The starting design is a 91-residue minibinder that lays its first and third helices against a helical surface of a terminase from a viral metagenome (possibly a single domain of that protein). All structures and outcomes here come from a structural model, so they are plausible predictions that no experiment has checked.

Target: MDIAKLQEKLLKQNDWLFMKLSEQKKLVIDSAQTEHDYRIAVAIKVLELRSEGVPVTIISDITRGDKVIANLKLQRDIARGMSDSCNQAIQAIRASMSGLQSLISRDKEAMKLI

Starting design: MSFEISIETLRRARRLLPDEIPDRLSDEEREEVGRAGEAVIQHYEETGDYDVAASYVEKIAAILLAADEGASPAEIRRRLEALRRAARRAQ

Predicted starting complex, target first:
């Protein structure tokens, strides 16, 4: 692959990197918000069950089985996974760009020797 | 503002702590917990400050769960101090 083709690939990777960076902010905010929602919903449920006299030994089981709590946990786990996946994509793109820059530098140095 | 916190939820939280862990609170600590809860409720009624109310509810629930799991009196007192500090922000 000639230097011009490598440079074109590097520019495309840079565009992709900026797209992922713009996505990252929203994903971090969504992850923080869903975590907060889950924690508060659990707290409210625990207080409700304790006020109704529910035996302490089964509060955790009831909370984990609650449809609303379970859905909030799922939403938290999904948002966390989306944020983590975006971070992994950013790291992969940066590694690809570093590799392309190394190949371009080596090809330019080889042209000087000739 | 994904979840509303009702005044009844705050009153429930204020009442439950002394009722559920009476052996771990002195009479003075019971009075302080009561005053802290009342300050949070009044602040929420006047301002709608969700962040203070949410912090209070979460801290009370965490203390009750820690007591259920056998947390030491020293750990309970540490958590109560954090609760009092959070409640002072309502004043």
């Amino acid at each position: 692959m000639d230097i011009a083709k490598l440079q074109e690939k590097l520019l495309k990777q840079n565009d992709w990197l900026f797209m992922k960076l713009s996505e990252q902010k929203k994903l971090v905010i969504d992850s923080a918000q869903t975590e907060h929602d889950y924690r508060i919903a659990v707290a409210i449920k625990v207080l409700e069950l304790r006020s109704e006299g529910v035996p302490v030994t089964i509060i955790s089981d009831i909370t984990r089985g609650d449809k609303v709590i379970a859905n909030l946990k799922l939403q938290r786990d999904i948002a966390r996974g989306m944020s983590d996946s975006c971070n992994q994509a950013i790291q992969a793109i940066r590694a690809s760009m570093s590799g392309l820059q190394s190949l371009i530098s080596r090809d330019k140095e080889a042209m000087k020797l000739i | 503002m994904s979840f509303e916190i009702s005044i009844e939820t705050l009153r429930r939280a204020r009442r439950l702590l002394p009722d559920e862990i009476p052996d771990r609170l002195s009479d003075e600590e019971r009075e302080e917990v009561g005053r802290a809860g009342e300050a949070v409720i009044q602040h929420y009624e006047e301002t709608g400050d969700y962040d203070v109310a949410a912090s209070y509810v979460e801290k009370i629930a965490a203390i009750l769960l820690a007591a259920d799991e056998g947390a030491s009196p020293a750990e309970i007192r540490r958590r109560l101090e954090a609760l009092r500090r959070a409640a002072r922000r309502a004043q």

On binder helix 1, A13 and L16 meet target L47, R12 hydrogen-bonds to target S51, and E20 forms a salt bridge with target R50. On helix 3, A54, V57, A61 and L65 cover a hydrophobic strip made of target I40, A43, V46 and L47. Salt bridges flank it, from E58 to target R39 and from D68 to target R50. Throughout, residues belong to the binder unless marked as the target's.

The first mutant combines A13V and Y50T. A13 rests on target L47, while Y50, in helix 3, grazes target H36 and I40. It scores far below the start and has no reliable binding pose. Valine may crowd a close contact, or threonine may be too short to stand in for the ring.

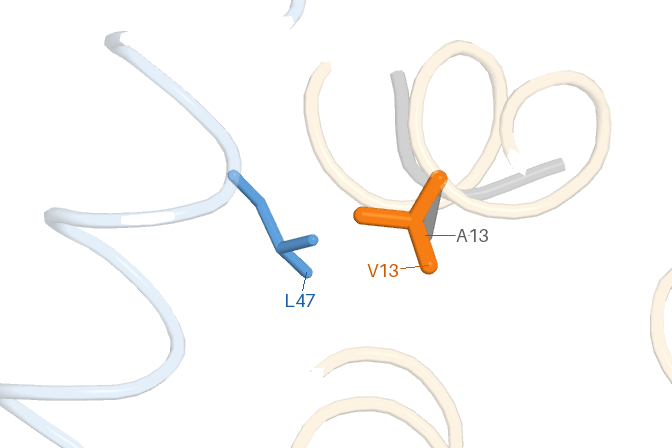
A13V beside target L47, with the old side chain in gray, the new one in orange and the target in blue. Each close-up shows one of several predicted models, with close polar atoms joined by dashes; the text follows the consensus of the predictions, so the two can differ.

Next, F3R replaces a loop residue lying against target A41 and L72, and T9Y replaces a helix 1 residue that brushes target I44 and L47. This mutant also scores far below the start, with its placement uncertain. Tyrosine may be too bulky there, though its effect cannot be separated from the new charge in the loop.

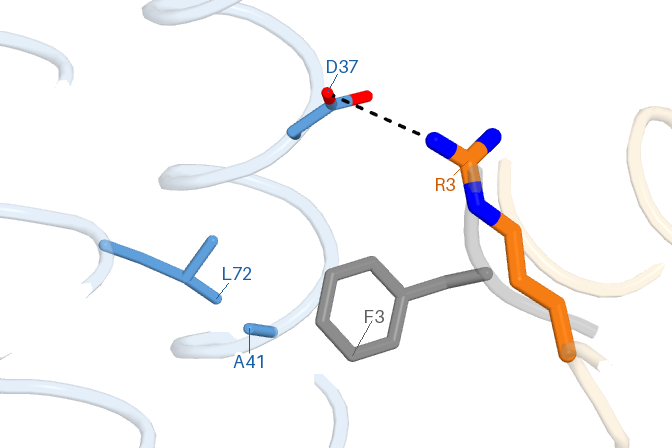
F3R with target D37, A41 and L72.

S2T and Y50F alter two light contacts, the loop serine's with target Q33 and D37 and the tyrosine's with target H36 and I40. The pair scores far below the start, and no dependable complex emerges. Only a methyl group is added and a hydroxyl removed, which suggests that the tyrosine hydroxyl could matter.

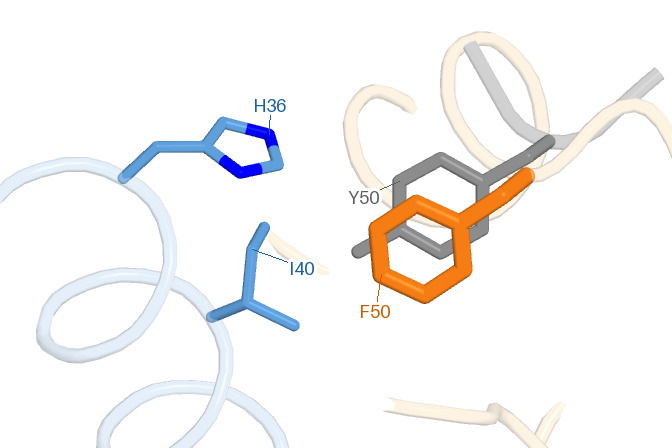
Y50F with target H36 and I40.

S2N changes the same loop serine, together with A13F and V57L. Both A13 and V57 touch target L47, and V57 also meets target A43. The mutant scores far below the start, without a trustworthy pose. Enlarging two side chains around the same target leucine probably holds the helices away from it.

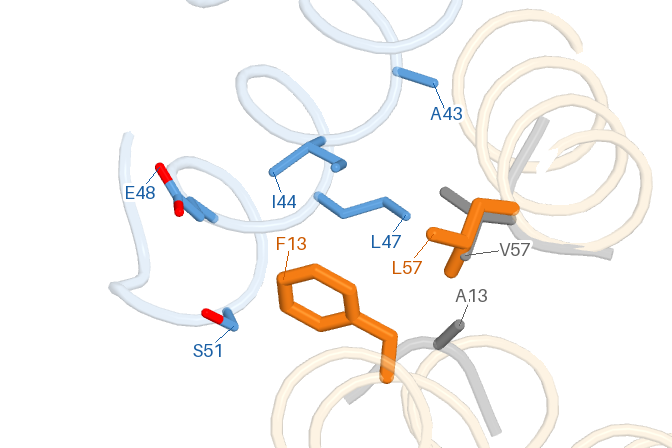
V57L and A13F with target A43, I44, L47, E48 and S51.

R12L, A61Y and D68Y come together. R12 lies along target E48 and S51, A61 against target A43 and L47, and D68 by target R50 and V56. The result scores far below the start and cannot be placed with confidence. Two polar partners are removed, and a tyrosine may not fit in the alanine's space.

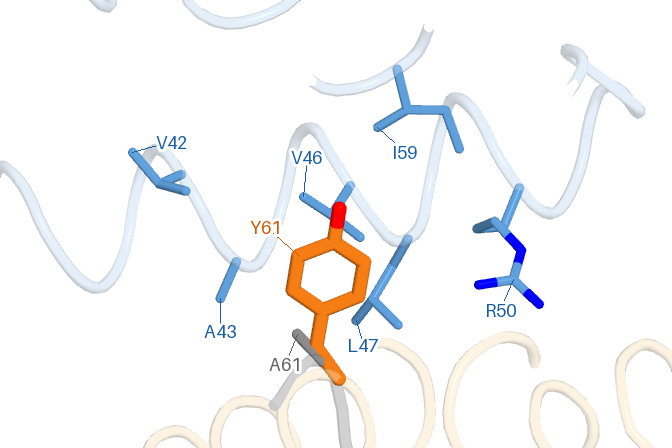
A61Y laid onto the earlier design's pose, with target V42, A43, V46, L47, R50 and I59.

Another mutant carries E31Q, E58L and A61I. E31, in helix 2, has no lasting target contact, E58 pairs with target R39, and A61 meets target A43 and L47. It scores below the start. L58 lies against target R39 and I40, and I61 adds target V46, but F3 loses target L72, L16 loses target L47, and R12 no longer packs against target S51. The larger isoleucine may be levering helix 1 away.

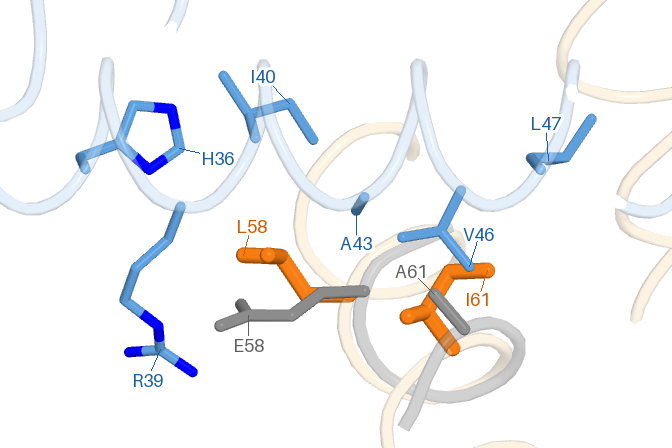
E58L and A61I with target H36, R39, I40, A43, V46 and L47.

F3K and E58L replace the ring against target A41 and L72 and the glutamate paired with target R39. This mutant scores above the start and becomes the best design so far, so both substitutions carry forward. K3 hydrogen-bonds to target Q33, and L58 again contacts target R39 and I40. Leucine plausibly extends the hydrophobic contact along the arginine's aliphatic stem, but neither substitution is tested alone.

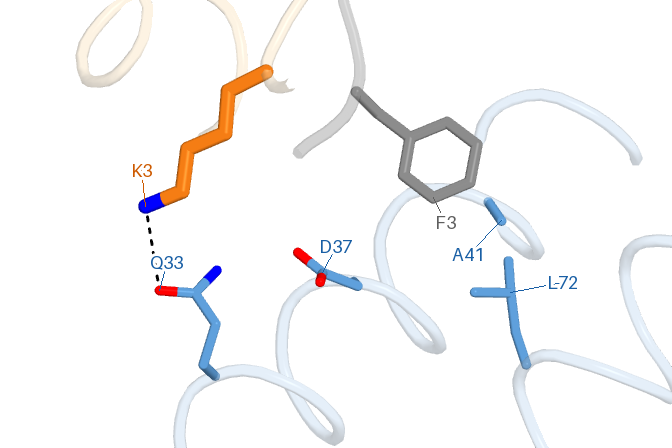
F3K with target Q33, D37, A41 and L72.

On this background, R12G and D68L replace the hydrogen-bond partner of target S51 and a salt-bridge partner of target R50. The mutant scores far below the best design so far. G12 only skims target L47, and L68 keeps just target V56. V57 gains target I40, but T9, L16 and A54 lose target I44, S51 and I40, respectively. Beyond removing a side chain, glycine may loosen helix 1.

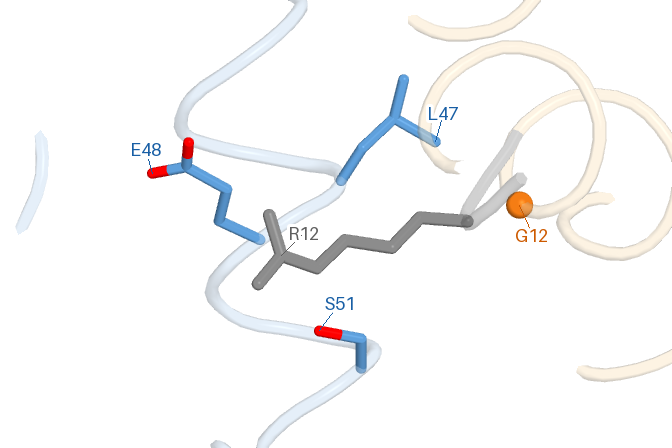
R12G with target L47, E48 and S51.

L16R, L17F and Y50F follow. L16 sits against target L47, R50 and S51, its neighbor L17 makes no regular contact, and Y50 now hydrogen-bonds to target H36. Scoring far below the best design so far, the mutant has no convincing pose. Arginine would bring positive charge close to target R50, and phenylalanine cannot make the hydrogen bond; either could be responsible.

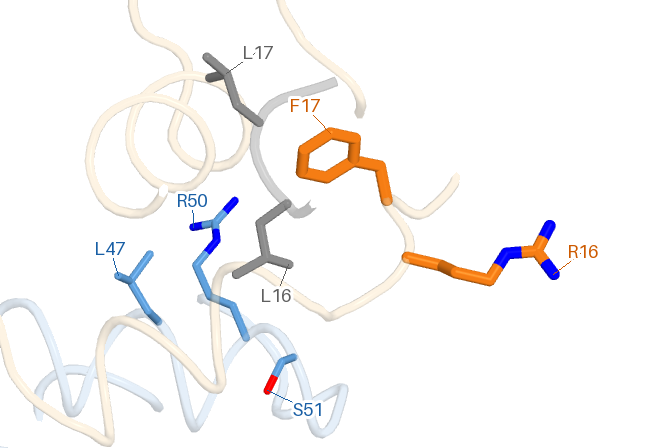
L16R and L17F laid onto the earlier design's pose, with target L47, R50 and S51.

R12A shortens the side chain along target E48 and S51, while L58F enlarges the one on target R39 and I40. Together they score below the best design so far. A12 scarcely reaches target S51, and F58 keeps the leucine's partners. V57 gains target I44 and L47, and A61 gains target L47, but E20 stops packing against target R50. The added contacts may not make up for the arginine's lost reach.

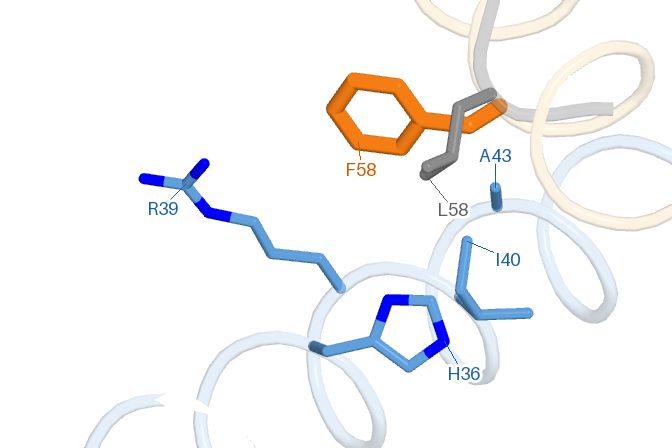
L58F with target H36, R39, I40 and A43.

I5Q changes a loop residue in faint contact with target I44, and D68P changes the aspartate beside target R50 and V56. The mutant scores far below the best design so far, and its binding mode is unresolved. Proline lacks the backbone hydrogen-bond donor that a helix uses, so it may distort helix 3.

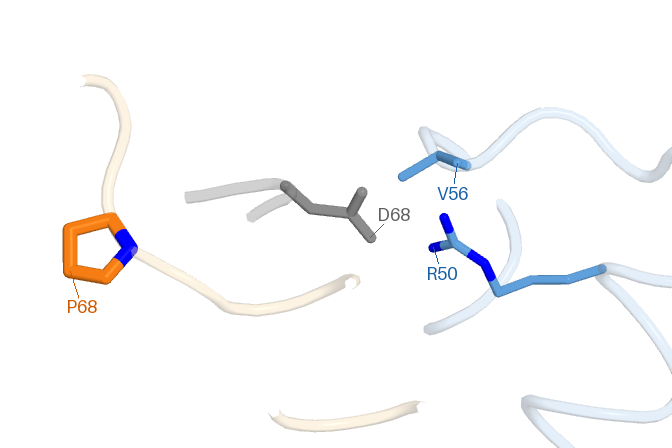
D68P laid onto the earlier design's pose, with target R50 and V56.

L16D replaces the leucine on target L47, R50 and S51, accompanied by K59V and I63V at helix 3 positions without stable target contact. This scores below the best design so far. D16 only grazes target L47 and S51, and A54 loses target I40. No salt bridge to target R50 appears, which suggests that this spot favors nonpolar bulk over a complementary charge.

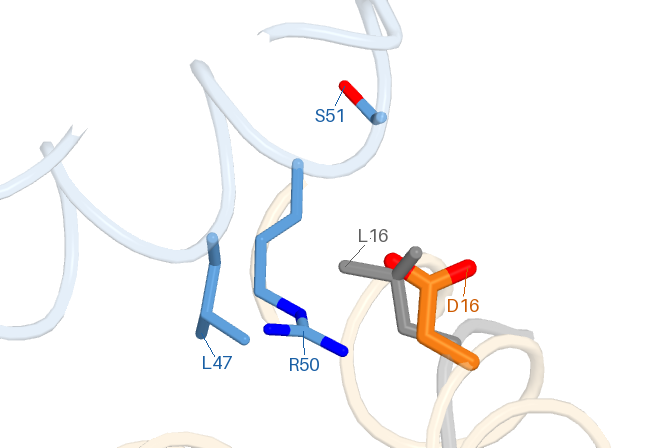
L16D with target L47, R50 and S51.

A39R, at a helix 2 position that does not engage the target, is paired with Y50F at the hydrogen bond to target H36. The mutant scores far below the best design so far and yields no reliable pose. The missing hydroxyl is again a suspect, although arginine could also disturb the binder's own fold.

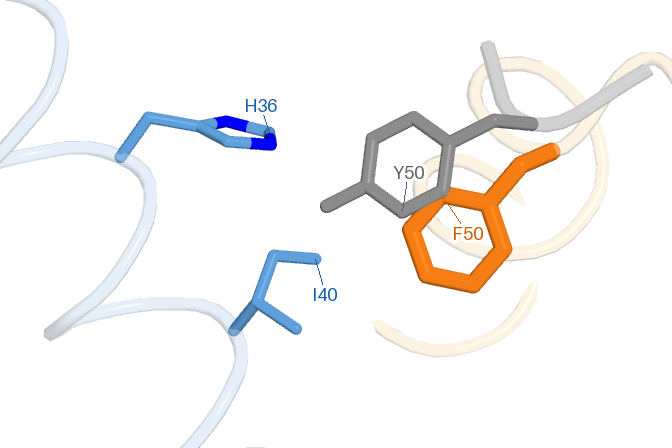
Y50F laid onto the earlier design's pose, with target H36 and I40.

The next mutant has R24Y in a loop, E29D in helix 2 and I60T in helix 3. Of the old residues, only I60 reaches the target, brushing its L47. The mutant scores above the best design so far, and all three substitutions are kept. T60 touches target L47 just as lightly, and the other two still make no steady contact, so the contacts do not explain the gain.

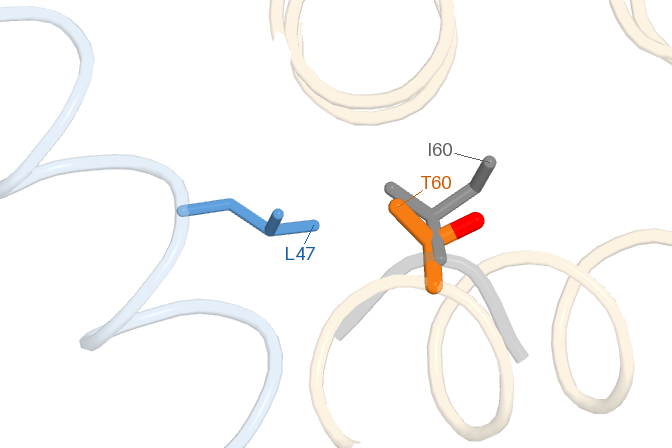
I60T with target L47.

V57L and L58F enlarge adjacent residues, V57 on target A43 and L58 on target R39 and I40. They score far below the best design so far. L57 makes only glancing contact with target A43, I44 and L47, and F58 keeps target R39 but loses target I40. Extra bulk seems to keep this part of helix 3 from seating closely.

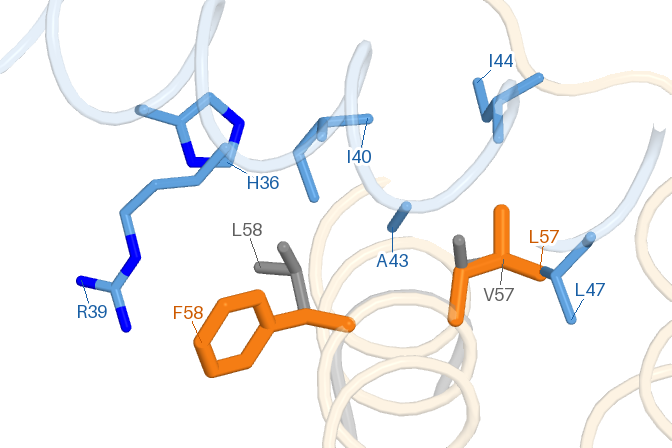
L58F and V57L with target H36, R39, I40, A43, I44 and L47.

A36M changes a helix 2 residue with no consistent target contact, and L64I changes a helix 3 residue resting on target R50. The pair scores above the best design so far and is carried forward. M36 stays off the interface, and I64 lightly touches target L47 and R50. V57 gains target I40, while D68 loses its salt bridge to target R50. Helix 3 may settle differently, but the contacts give no clear cause.

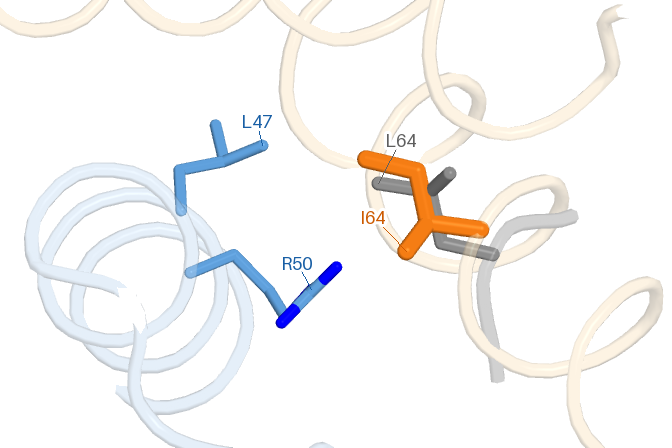
L64I with target L47 and R50.

I7E, Y50F and V57I are then combined. I7, in helix 1, has no steady partner on the target, Y50 hydrogen-bonds to target H36, and V57 covers target I40, A43 and L47. The mutant scores far below the best design so far, with no credible placement. Every mutant lacking Y50 has behaved this way, though crowding at position 57 or charge at position 7 could contribute.

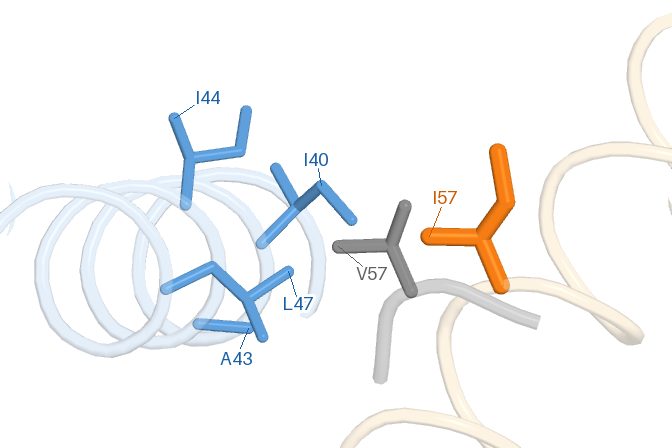
V57I laid onto the earlier design's pose, with target I40, A43, I44 and L47.

L16I reshapes the side chain on target L47, R50 and S51, and A61Y enlarges the one on target A43, V46 and L47. This mutant scores far below the best design so far, and the binder shifts. I16 only skims target L47 and S51, while Y61 contacts target A43 and V46. A13 and V57 lose target L47, and L65 loses target V46, as if the tyrosine were wedging the surfaces apart.

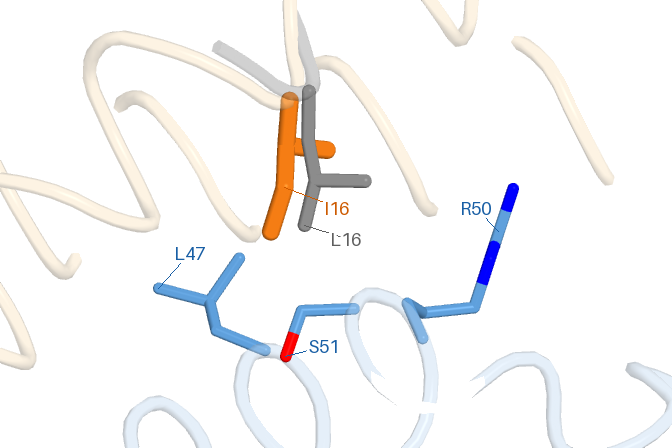
L16I with target L47, R50 and S51.

The best design overall carries F3K, R24Y, E29D, A36M, E58L, I60T and L64I. It scores far above the start, and its interface is predicted with confidence.

Final design: MSKEISIETLRRARRLLPDEIPDYLSDEDREEVGRMGEAVIQHYEETGDYDVAASYVLKTAAIILAADEGASPAEIRRRLEALRRAARRAQ

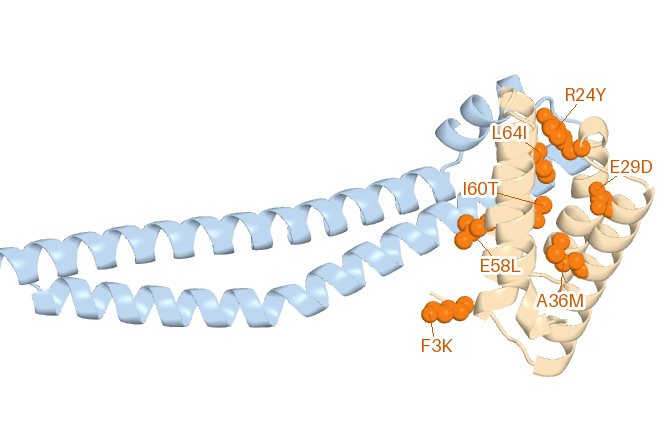
The final complex, with the target in pale blue, the binder in pale orange and side chains that differ from the start as orange spheres.

The predictions favor a binder that fits closely over target I40, A43, V46 and L47 with small or medium nonpolar side chains: alanine at 13 and 61, valine at 57, and leucine at 16, 58 and 65. Polar groups belong around this patch, with Y50 hydrogen-bonding to target H36, the long R12 lying along target E48 and S51, and E20 pairing with target R50. D68 stays against target V56, although its salt bridge appears dispensable. The gains come from changes at the edge of the patch or away from the interface.

The predictions disfavor added bulk at 13, 57 and 61, phenylalanine at 58, charge at 16, replacement of R12 or Y50, and glycine or proline at the tested sites in the contacting helices. Because every mutant carries several substitutions, these preferences are inferences, best supported where a pattern recurs, as it does for keeping tyrosine at 50 and a small side chain at 61.